# Editing a minibinder against a YwqK family antitoxin

A tryptophan lies on a β-strand of the target, among other aromatic side chains and near several charged ones. The target is a toxin-antitoxin system YwqK family antitoxin from a Marinimicrobia bacterium, and a 63-residue minibinder meets it with its second and third helices. All structures and outcomes here are computed by evaluating modelled interfaces; none is measured.

Target sequence: MGKRLLFIALLVGFGCAKPINDETLIDKDGLKYHPDTNELYSGKVFKNRMGGKKEFEGSYKDGKKDGLWTDYHENGQKKSEGNHKDGKLDGLWTNWYENEQKSSEITYKNGKQYIIRTYKDGKREGLWTWWYANGQKFYEDIYKDGELIESKKWDRDGNLIED

Starting binder: MLEDLIKIVKEAEKTKDYEKTIDELKKLLKKVKKTEKDKKKKKRLIKLILDLLDYYFKKAILQ

The predicted pose of the binder on its target:
Amino acid sequence: MGKRLLFIALLVGFGCAKPINDETLIDKDGLKYHPDTNELYSGKVFKNRMGGKKEFEGSYKDGKKDGLWTDYHENGQKKSEGNHKDGKLDGLWTNWYENEQKSSEITYKNGKQYIIRTYKDGKREGLWTWWYANGQKFYEDIYKDGELIESKKWDRDGNLIED
Amino acid sequence: MLEDLIKIVKEAEKTKDYEKTIDELKKLLKKVKKTEKDKKKKKRLIKLILDLLDYYFKKAILQ
Repeated sequence: MGKRLLFIALLVGFGCAKPINDETLIDKDGLKYHPDTNELYSGKVFKNRMGGKKEFEGSYKDGKKDGLWTDYHENGQKKSEGNHKDGKLDGLWTNWYENEQKSSEITYKNGKQYIIRTYKDGKREGLWTWWYANGQKFYEDIYKDGELIESKKWDRDGNLIED
Repeated sequence: MLEDLIKIVKEAEKTKDYEKTIDELKKLLKKVKKTEKDKKKKKRLIKLILDLLDYYFKKAILQ
């Protein structure tokens, strides 16, 4: 009887735990600790701007950033969103201008960029970069108004390849 | 030009040589920009080629 009630309470409390203000966490050696318990923090966080609008929200696992993190512009629209794993940027990160149009998409693997896409007015604009799995650049393309205007290509050993 | 694009995609799926596919798509992109006179068809072809480039880039870096 008490074991099942405690189990249900833990699941409800843990899974629905109230986010805490990120500024109250204690940072020690790159890890976040709960200020009251001095334990590595696992749970949701937020930070509000002075006017009460959200600045960011996310979560920690064992004191490291983990799961979905969302940052907001001062006008309340999303600024950036993506995942952390073990404190490192992981997977697709999307960035937006204040008008809700995409400004970039960056894909991370183990905290390192390996795809960069940039946009303006819904079109490819600026630097588009891909890397090989070994960390060497593959292609570096430049777009303007949706049109490819320059391209550089490397082999897996890091040598620039001429057209 | 659409015919050339279809050939490139079919060859890519047969050989799985995505780096060559990227090179061929870029060559076709240059050809379309220089030679296609129909503005609507040109715009559609360029968009399709750019979408395929993104697809094959992702395939190439995963190999």

Residues numbered above 100, such as that tryptophan, W130, are the target's; those numbered up to 63 are the binder's. Each step edits the reference, meaning the best design so far.

## Step 1: D51M

Predicted binding for the D51M variant is about level with the reference. D51, on helix 3, only grazes target R124, and methionine finds no lasting partner, so there seems little to lose in this pose. The starting design remains the reference.

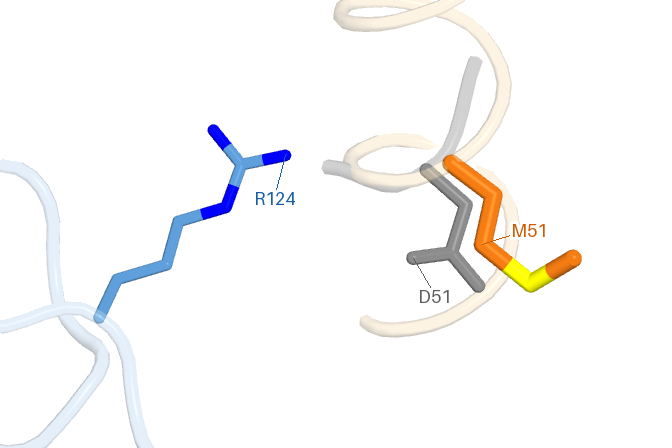
D51M near target R124, with the old side chain gray, the new one orange and target residues blue. These views use one predicted model apiece and draw its polar contacts as dashes; some don't hold up in repeat predictions, and the text doesn't count them.

## Step 2: I22A

I22A renders the binder far stickier toward the target in the model. On helix 2, isoleucine rests against target F138 and Y139, whereas alanine makes no steady contact. Elsewhere, D51 gains a salt bridge to R124 and D54 settles against R117, although the D23–Y139 hydrogen bond and K26–D141 salt bridge are lost. Removing bulk may let the two helices seat better. I22A is carried forward.

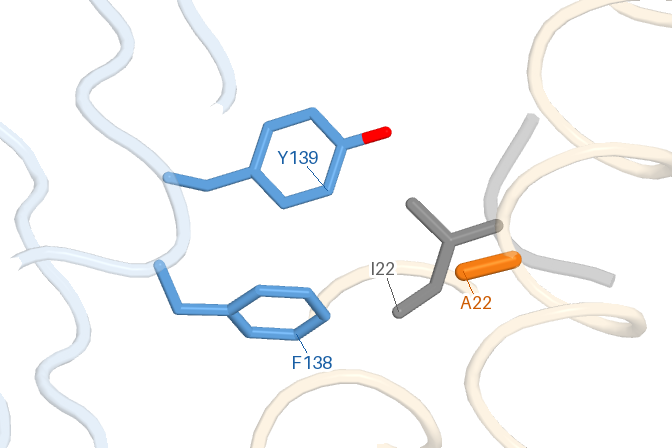
I22A beside target F138 and Y139.

## Step 3: F57S+K58E

F57S+K58E is likely beneficial for binding, relative to the reference. Both positions lie on helix 3. Serine keeps the phenylalanine's contacts with target W130 and Y139 but gives up F138. Glutamate touches I115, as lysine does, and adds a salt bridge to R117. Offering that arginine an opposite charge plausibly helps, though neither edit is tested alone. Both are kept.

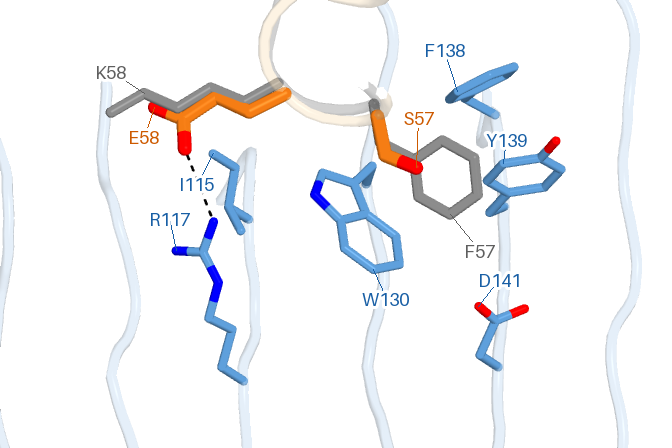
F57S+K58E among target I115, R117, W130, F138 and Y139.

## Step 4: A12G+L29Y

For A12G+L29Y, the direction of predicted binding is upward. Position 12, on helix 1, has no lasting target contact before or after. On helix 2, tyrosine preserves leucine's packing against target L148 and adds a hydrogen bond to its backbone, while binder K33 trades that backbone for a salt bridge with E147. Tyrosine's ability to both pack and bond is a plausible, unisolated explanation. The pair joins the reference.

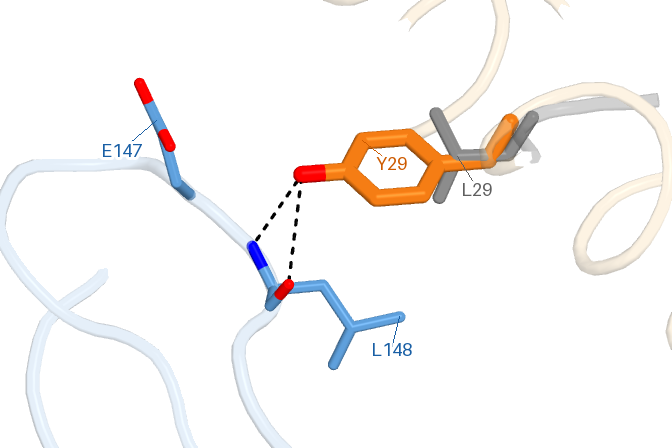
L29Y beside target E147 and L148.

## Step 5: K26Y+D51E

When K26Y+D51E is applied, binding is expected to weaken greatly. In the reference, K26 on helix 2 lies against target Y139, pairs with D141 and hydrogen-bonds to S151; tyrosine merely leans on S151. Glutamate at 51 keeps the charge yet loses the R124 salt bridge. Losing an ion pair on each helix may explain the drop. Neither edit is kept.

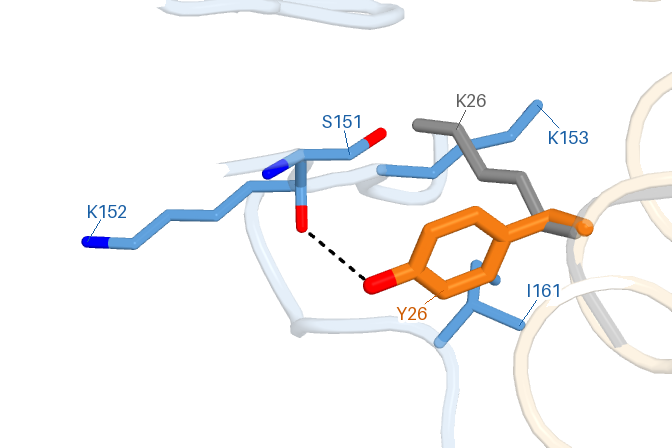
K26Y near target S151, K152, K153 and I161, with the old binder laid onto the new pose.

## Step 6: D23Y+K26H

D23Y+K26H keeps predicted affinity near the reference's baseline. On helix 2, D23 hydrogen-bonds to target Y139 and forms a salt bridge with K153, both of which tyrosine only brushes. Histidine retains lysine's partners, lying against Y139 and hydrogen-bonding to D141 and S151. It may offset a cost at 23, or both effects may be small. The reference is unchanged.

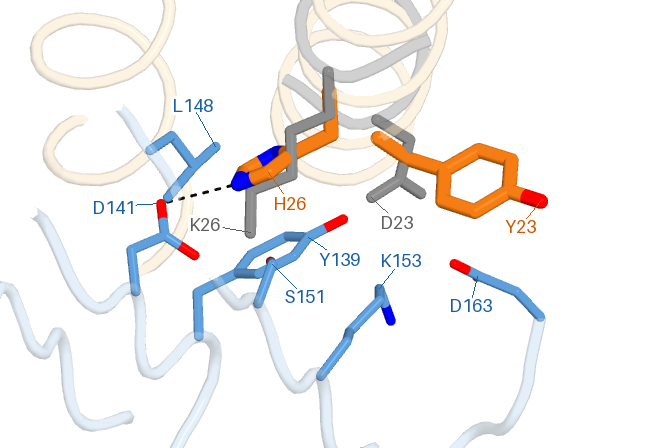
D23Y+K26H among target Y139, D141, S151 and K153.

## Step 7: D54Y+S57M+I61M

Computed binding for D54Y+S57M+I61M shows a large loss against the reference. Before these helix 3 edits, D54 pairs with target R117, S57 touches W130 and Y139, and I61 nestles among Y114, I115, W130, W131, Y132 and F138. The variant cannot be placed reliably, so lost charge and crowding are only guesses. It is discarded.

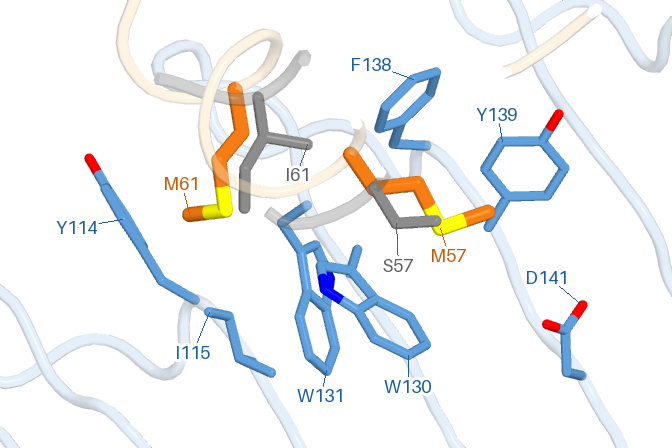
S57M and I61M near target Y114, W130, F138 and Y139.

## Step 8: D54W+I61Y

D54W+I61Y is predicted to make the binder far less sticky. Large rings replace both the acid that pairs with target R117 and the compact isoleucine in the aromatic cluster. The model settles on no trustworthy arrangement, leaving no new contacts to explain the result. The reference stands.

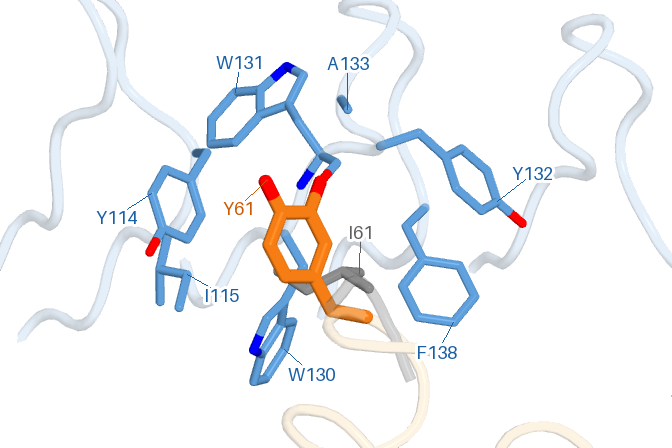
I61Y among target Y114, I115, W130, Y132 and F138.

## Step 9: A22L+D54E+S57P

A22L+D54E+S57P is likely to be very detrimental to binding. Leucine touches target F138 as well as Y139, glutamate bridges to R124 as well as R117, and proline adds F138 to serine's partners. However, binder E19 loses its hold on Y132. Renewed bulk at 22 may shift the pose, and proline may strain helix 3. Added contacts need not mean a better fit, and these edits are dropped.

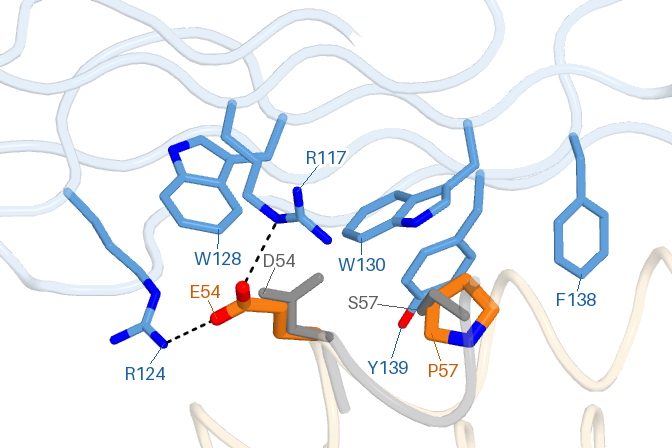
D54E and S57P beside target R117, R124, W128, W130 and F138.

## Step 10: D23N+K26Y

With D23N+K26Y, predicted binding heads sharply downward. Asparagine keeps a hydrogen bond to target Y139 but, being neutral, forms no salt bridge with K153. Tyrosine rests on S151 and K153 and abandons D141. Both K26Y variants fare badly, which suggests that this ring suits the position poorly, although it is not tried alone. Neither edit is retained.

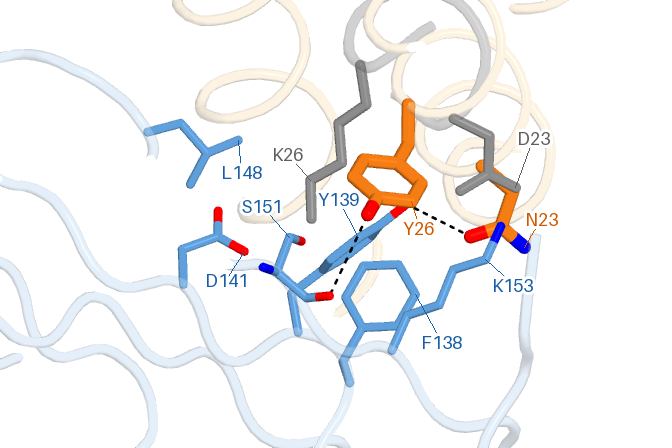
D23N+K26Y among target Y139, D141, S151 and K153.

## Step 11: E19R+L53E+I61P

Under E19R+L53E+I61P, the modelled grip on the target weakens greatly. On helix 2, arginine forfeits E19's bonds to target Y132 and R156 and brings positive charge near K153. On helix 3, the loosely engaged L53 becomes a glutamate paired with R124, but proline at 61 loses the aromatic cluster altogether. Repulsion and lost packing probably outweigh the new ion pair. The reference stays.

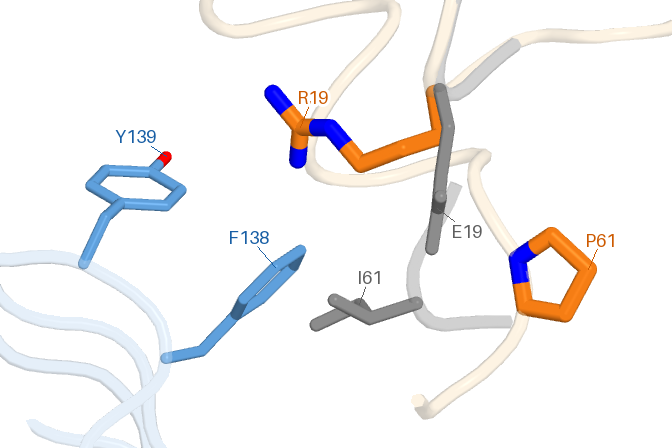
E19R and I61P with target F138 and Y139, the old binder laid onto the new pose.

## Step 12: D23Y+S57G

Against the reference, D23Y+S57G greatly lowers predicted affinity. Tyrosine again gives up the bonds to target Y139 and K153, while glycine hardly reaches W130 and may loosen helix 3. Since D23Y is tolerated alongside K26H, either glycine is costly here or histidine compensates there. The pair is set aside.

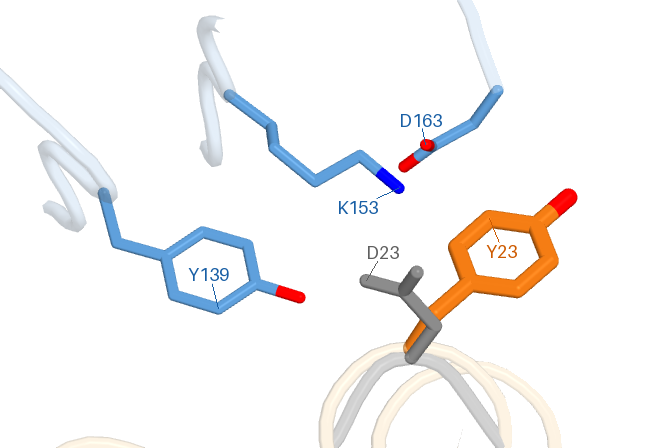
D23Y near target Y139, K153 and D163.

## Step 13: I61H

The binding prediction for I61H is a loss relative to the reference. Histidine keeps much of isoleucine's packing and hydrogen-bonds to the backbone of target W131, but no longer touches Y132. Binder E19 also leaves Y132 and R156 for K153. The flat, polar ring seems to fit this cluster less well, despite its new bond. I61 stays.

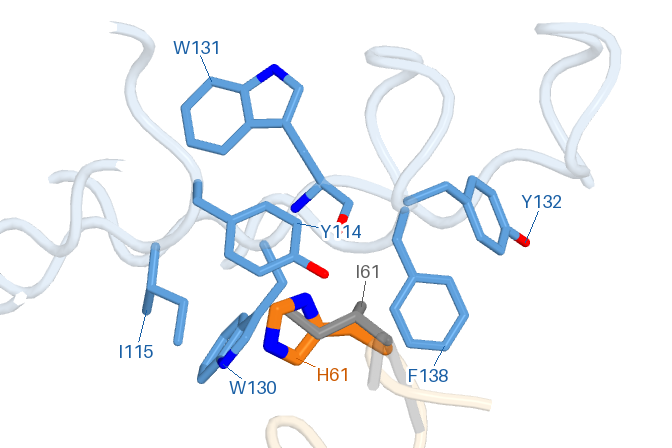
I61H among target Y114, I115, W130, W131, Y132 and F138.

## Step 14: D23F+D51E

D23F+D51E leaves the binder less sticky in the model. Phenylalanine lies against target F138, K153 and I161, replacing aspartate's polar bonds to Y139 and K153. Glutamate at 51 again misses the R124 salt bridge. The added nonpolar contact apparently fails to repay these losses, and neither edit goes forward.

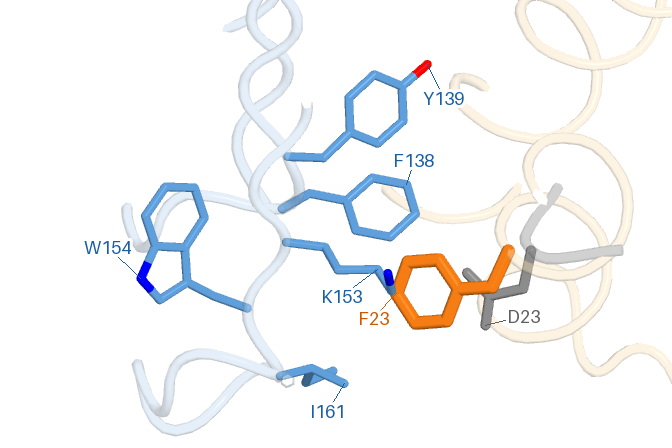
D23F beside target F138, Y139, K153 and I161.

## Step 15: L50V+S57A+L62M

L50V+S57A+L62M is likely about neutral for binding. Along helix 3, valine keeps target Y143 and exchanges a backbone hydrogen bond to R124 for packing. Alanine touches W130 and Y139 as serine does, and methionine takes over leucine's contact with Y114. These conservative swaps seem to do much the same jobs. The reference is retained.

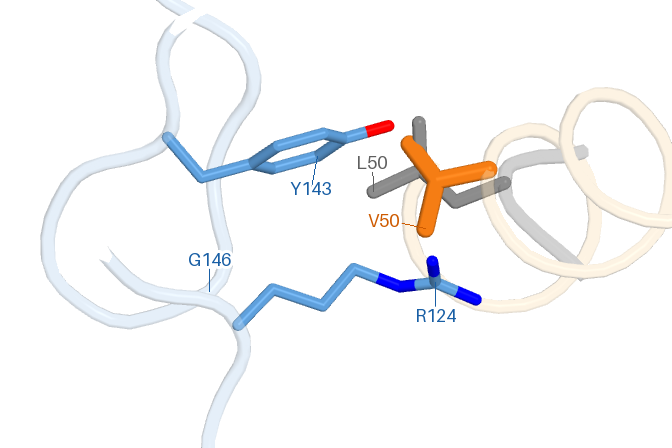
L50V near target R124, Y143 and G146.

## Step 16: I61L

For I61L, computed binding moves downward. Leucine stays in the aromatic cluster but loses target W131, and binder E19 again shifts from Y132 and R156 to K153. Because leucine and isoleucine are isomers, the result suggests that shape matters here beyond hydrophobicity. The edit is not kept.

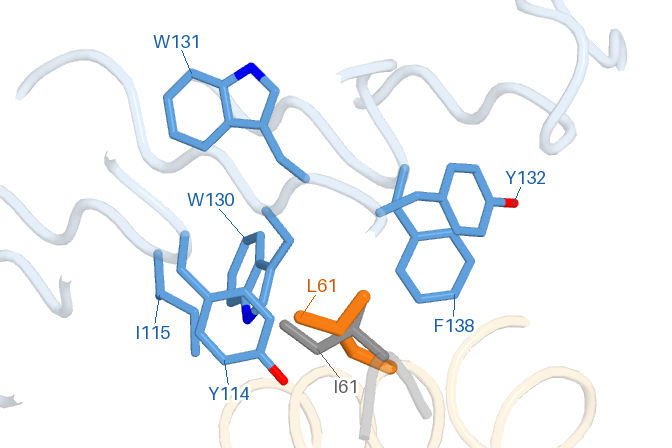
I61L among target Y114, I115, W130, W131, Y132 and F138.

## Step 17: K26H+L50A+L53I

When K26H+L50A+L53I is applied, binding is expected to strengthen. Histidine stays against target Y139 and replaces the D141 salt bridge with packing and a hydrogen bond. Alanine touches R124 and Y143, without the former backbone bond to R124, and position 53 remains marginal. Elsewhere, D54 gains a hydrogen bond to W130 and I46 reaches E147. Less bulk at 50 may let helix 3 settle, but no single edit can be credited. All three enter the reference.

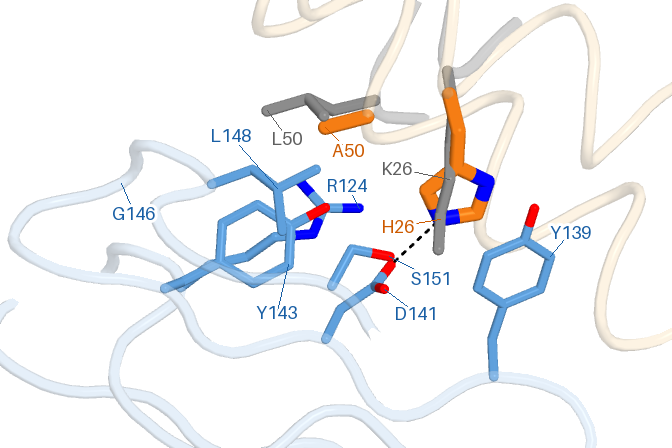
K26H and L50A among target R124, Y139, D141 and Y143.

## Step 18: D23N+D54N

With the new reference as baseline, D23N+D54N greatly lowers predicted affinity. The amides preserve size and much of the packing, and hydrogen-bond to target Y139 and R117. Gone are the salt bridges to K153 and R117, along with the D54–W130 and H26–D141 hydrogen bonds. Negative charge therefore seems important at one or both positions. The aspartates stay.

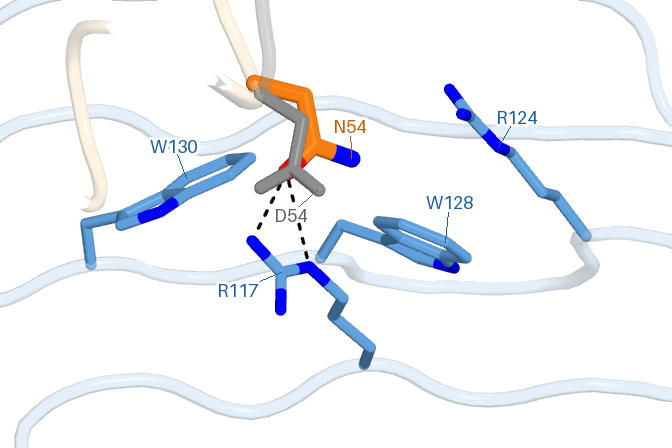
D54N beside target R117, R124, W128 and W130.

## The resulting design

The overall best is the design from step 17, carrying A12G+I22A+K26H+L29Y+L50A+L53I+F57S+K58E. It is predicted to bind far better than the start, with a confidently modelled interface.

Final binder: MLEDLIKIVKEGEKTKDYEKTADELHKLYKKVKKTEKDKKKKKRLIKLIADLIDYYSEKAILQ

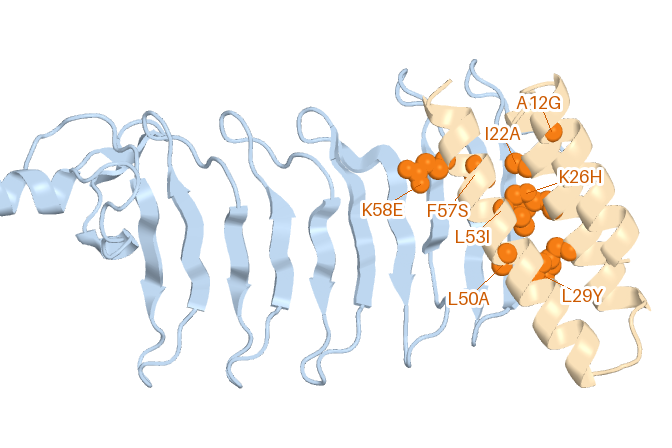
The whole final complex, with the target pale blue, the binder pale orange and side chains that differ from the start as orange spheres.

## What this target wants from a binder

On helix 3, the predictions favor isoleucine at 61, fitted against target I115, W130, W131, Y132 and F138; both leucine and histidine fall short as single edits. They also favor acids facing the target's arginines, with D51 toward R124 and D54 and E58 toward R117. Small side chains suffice at 50 and 57.

On helix 2, they favor alanine over isoleucine at 22, the only gain traced to one edit. Around it, the preferred design places E19 against target Y132 and R156, D23 against Y139 and K153, and Y29 against L148. Position 26 appears to want a hydrogen-bond donor that engages D141, such as histidine or lysine.

The warnings come mostly from combined edits, so individual blame is uncertain. The predictions disfavor neutralizing D23 and D54 together, reversing the charge at 19, lengthening D51 to glutamate, placing tyrosine at 26 or large rings at 54 and 61, and putting proline or glycine on the binding face of helix 3.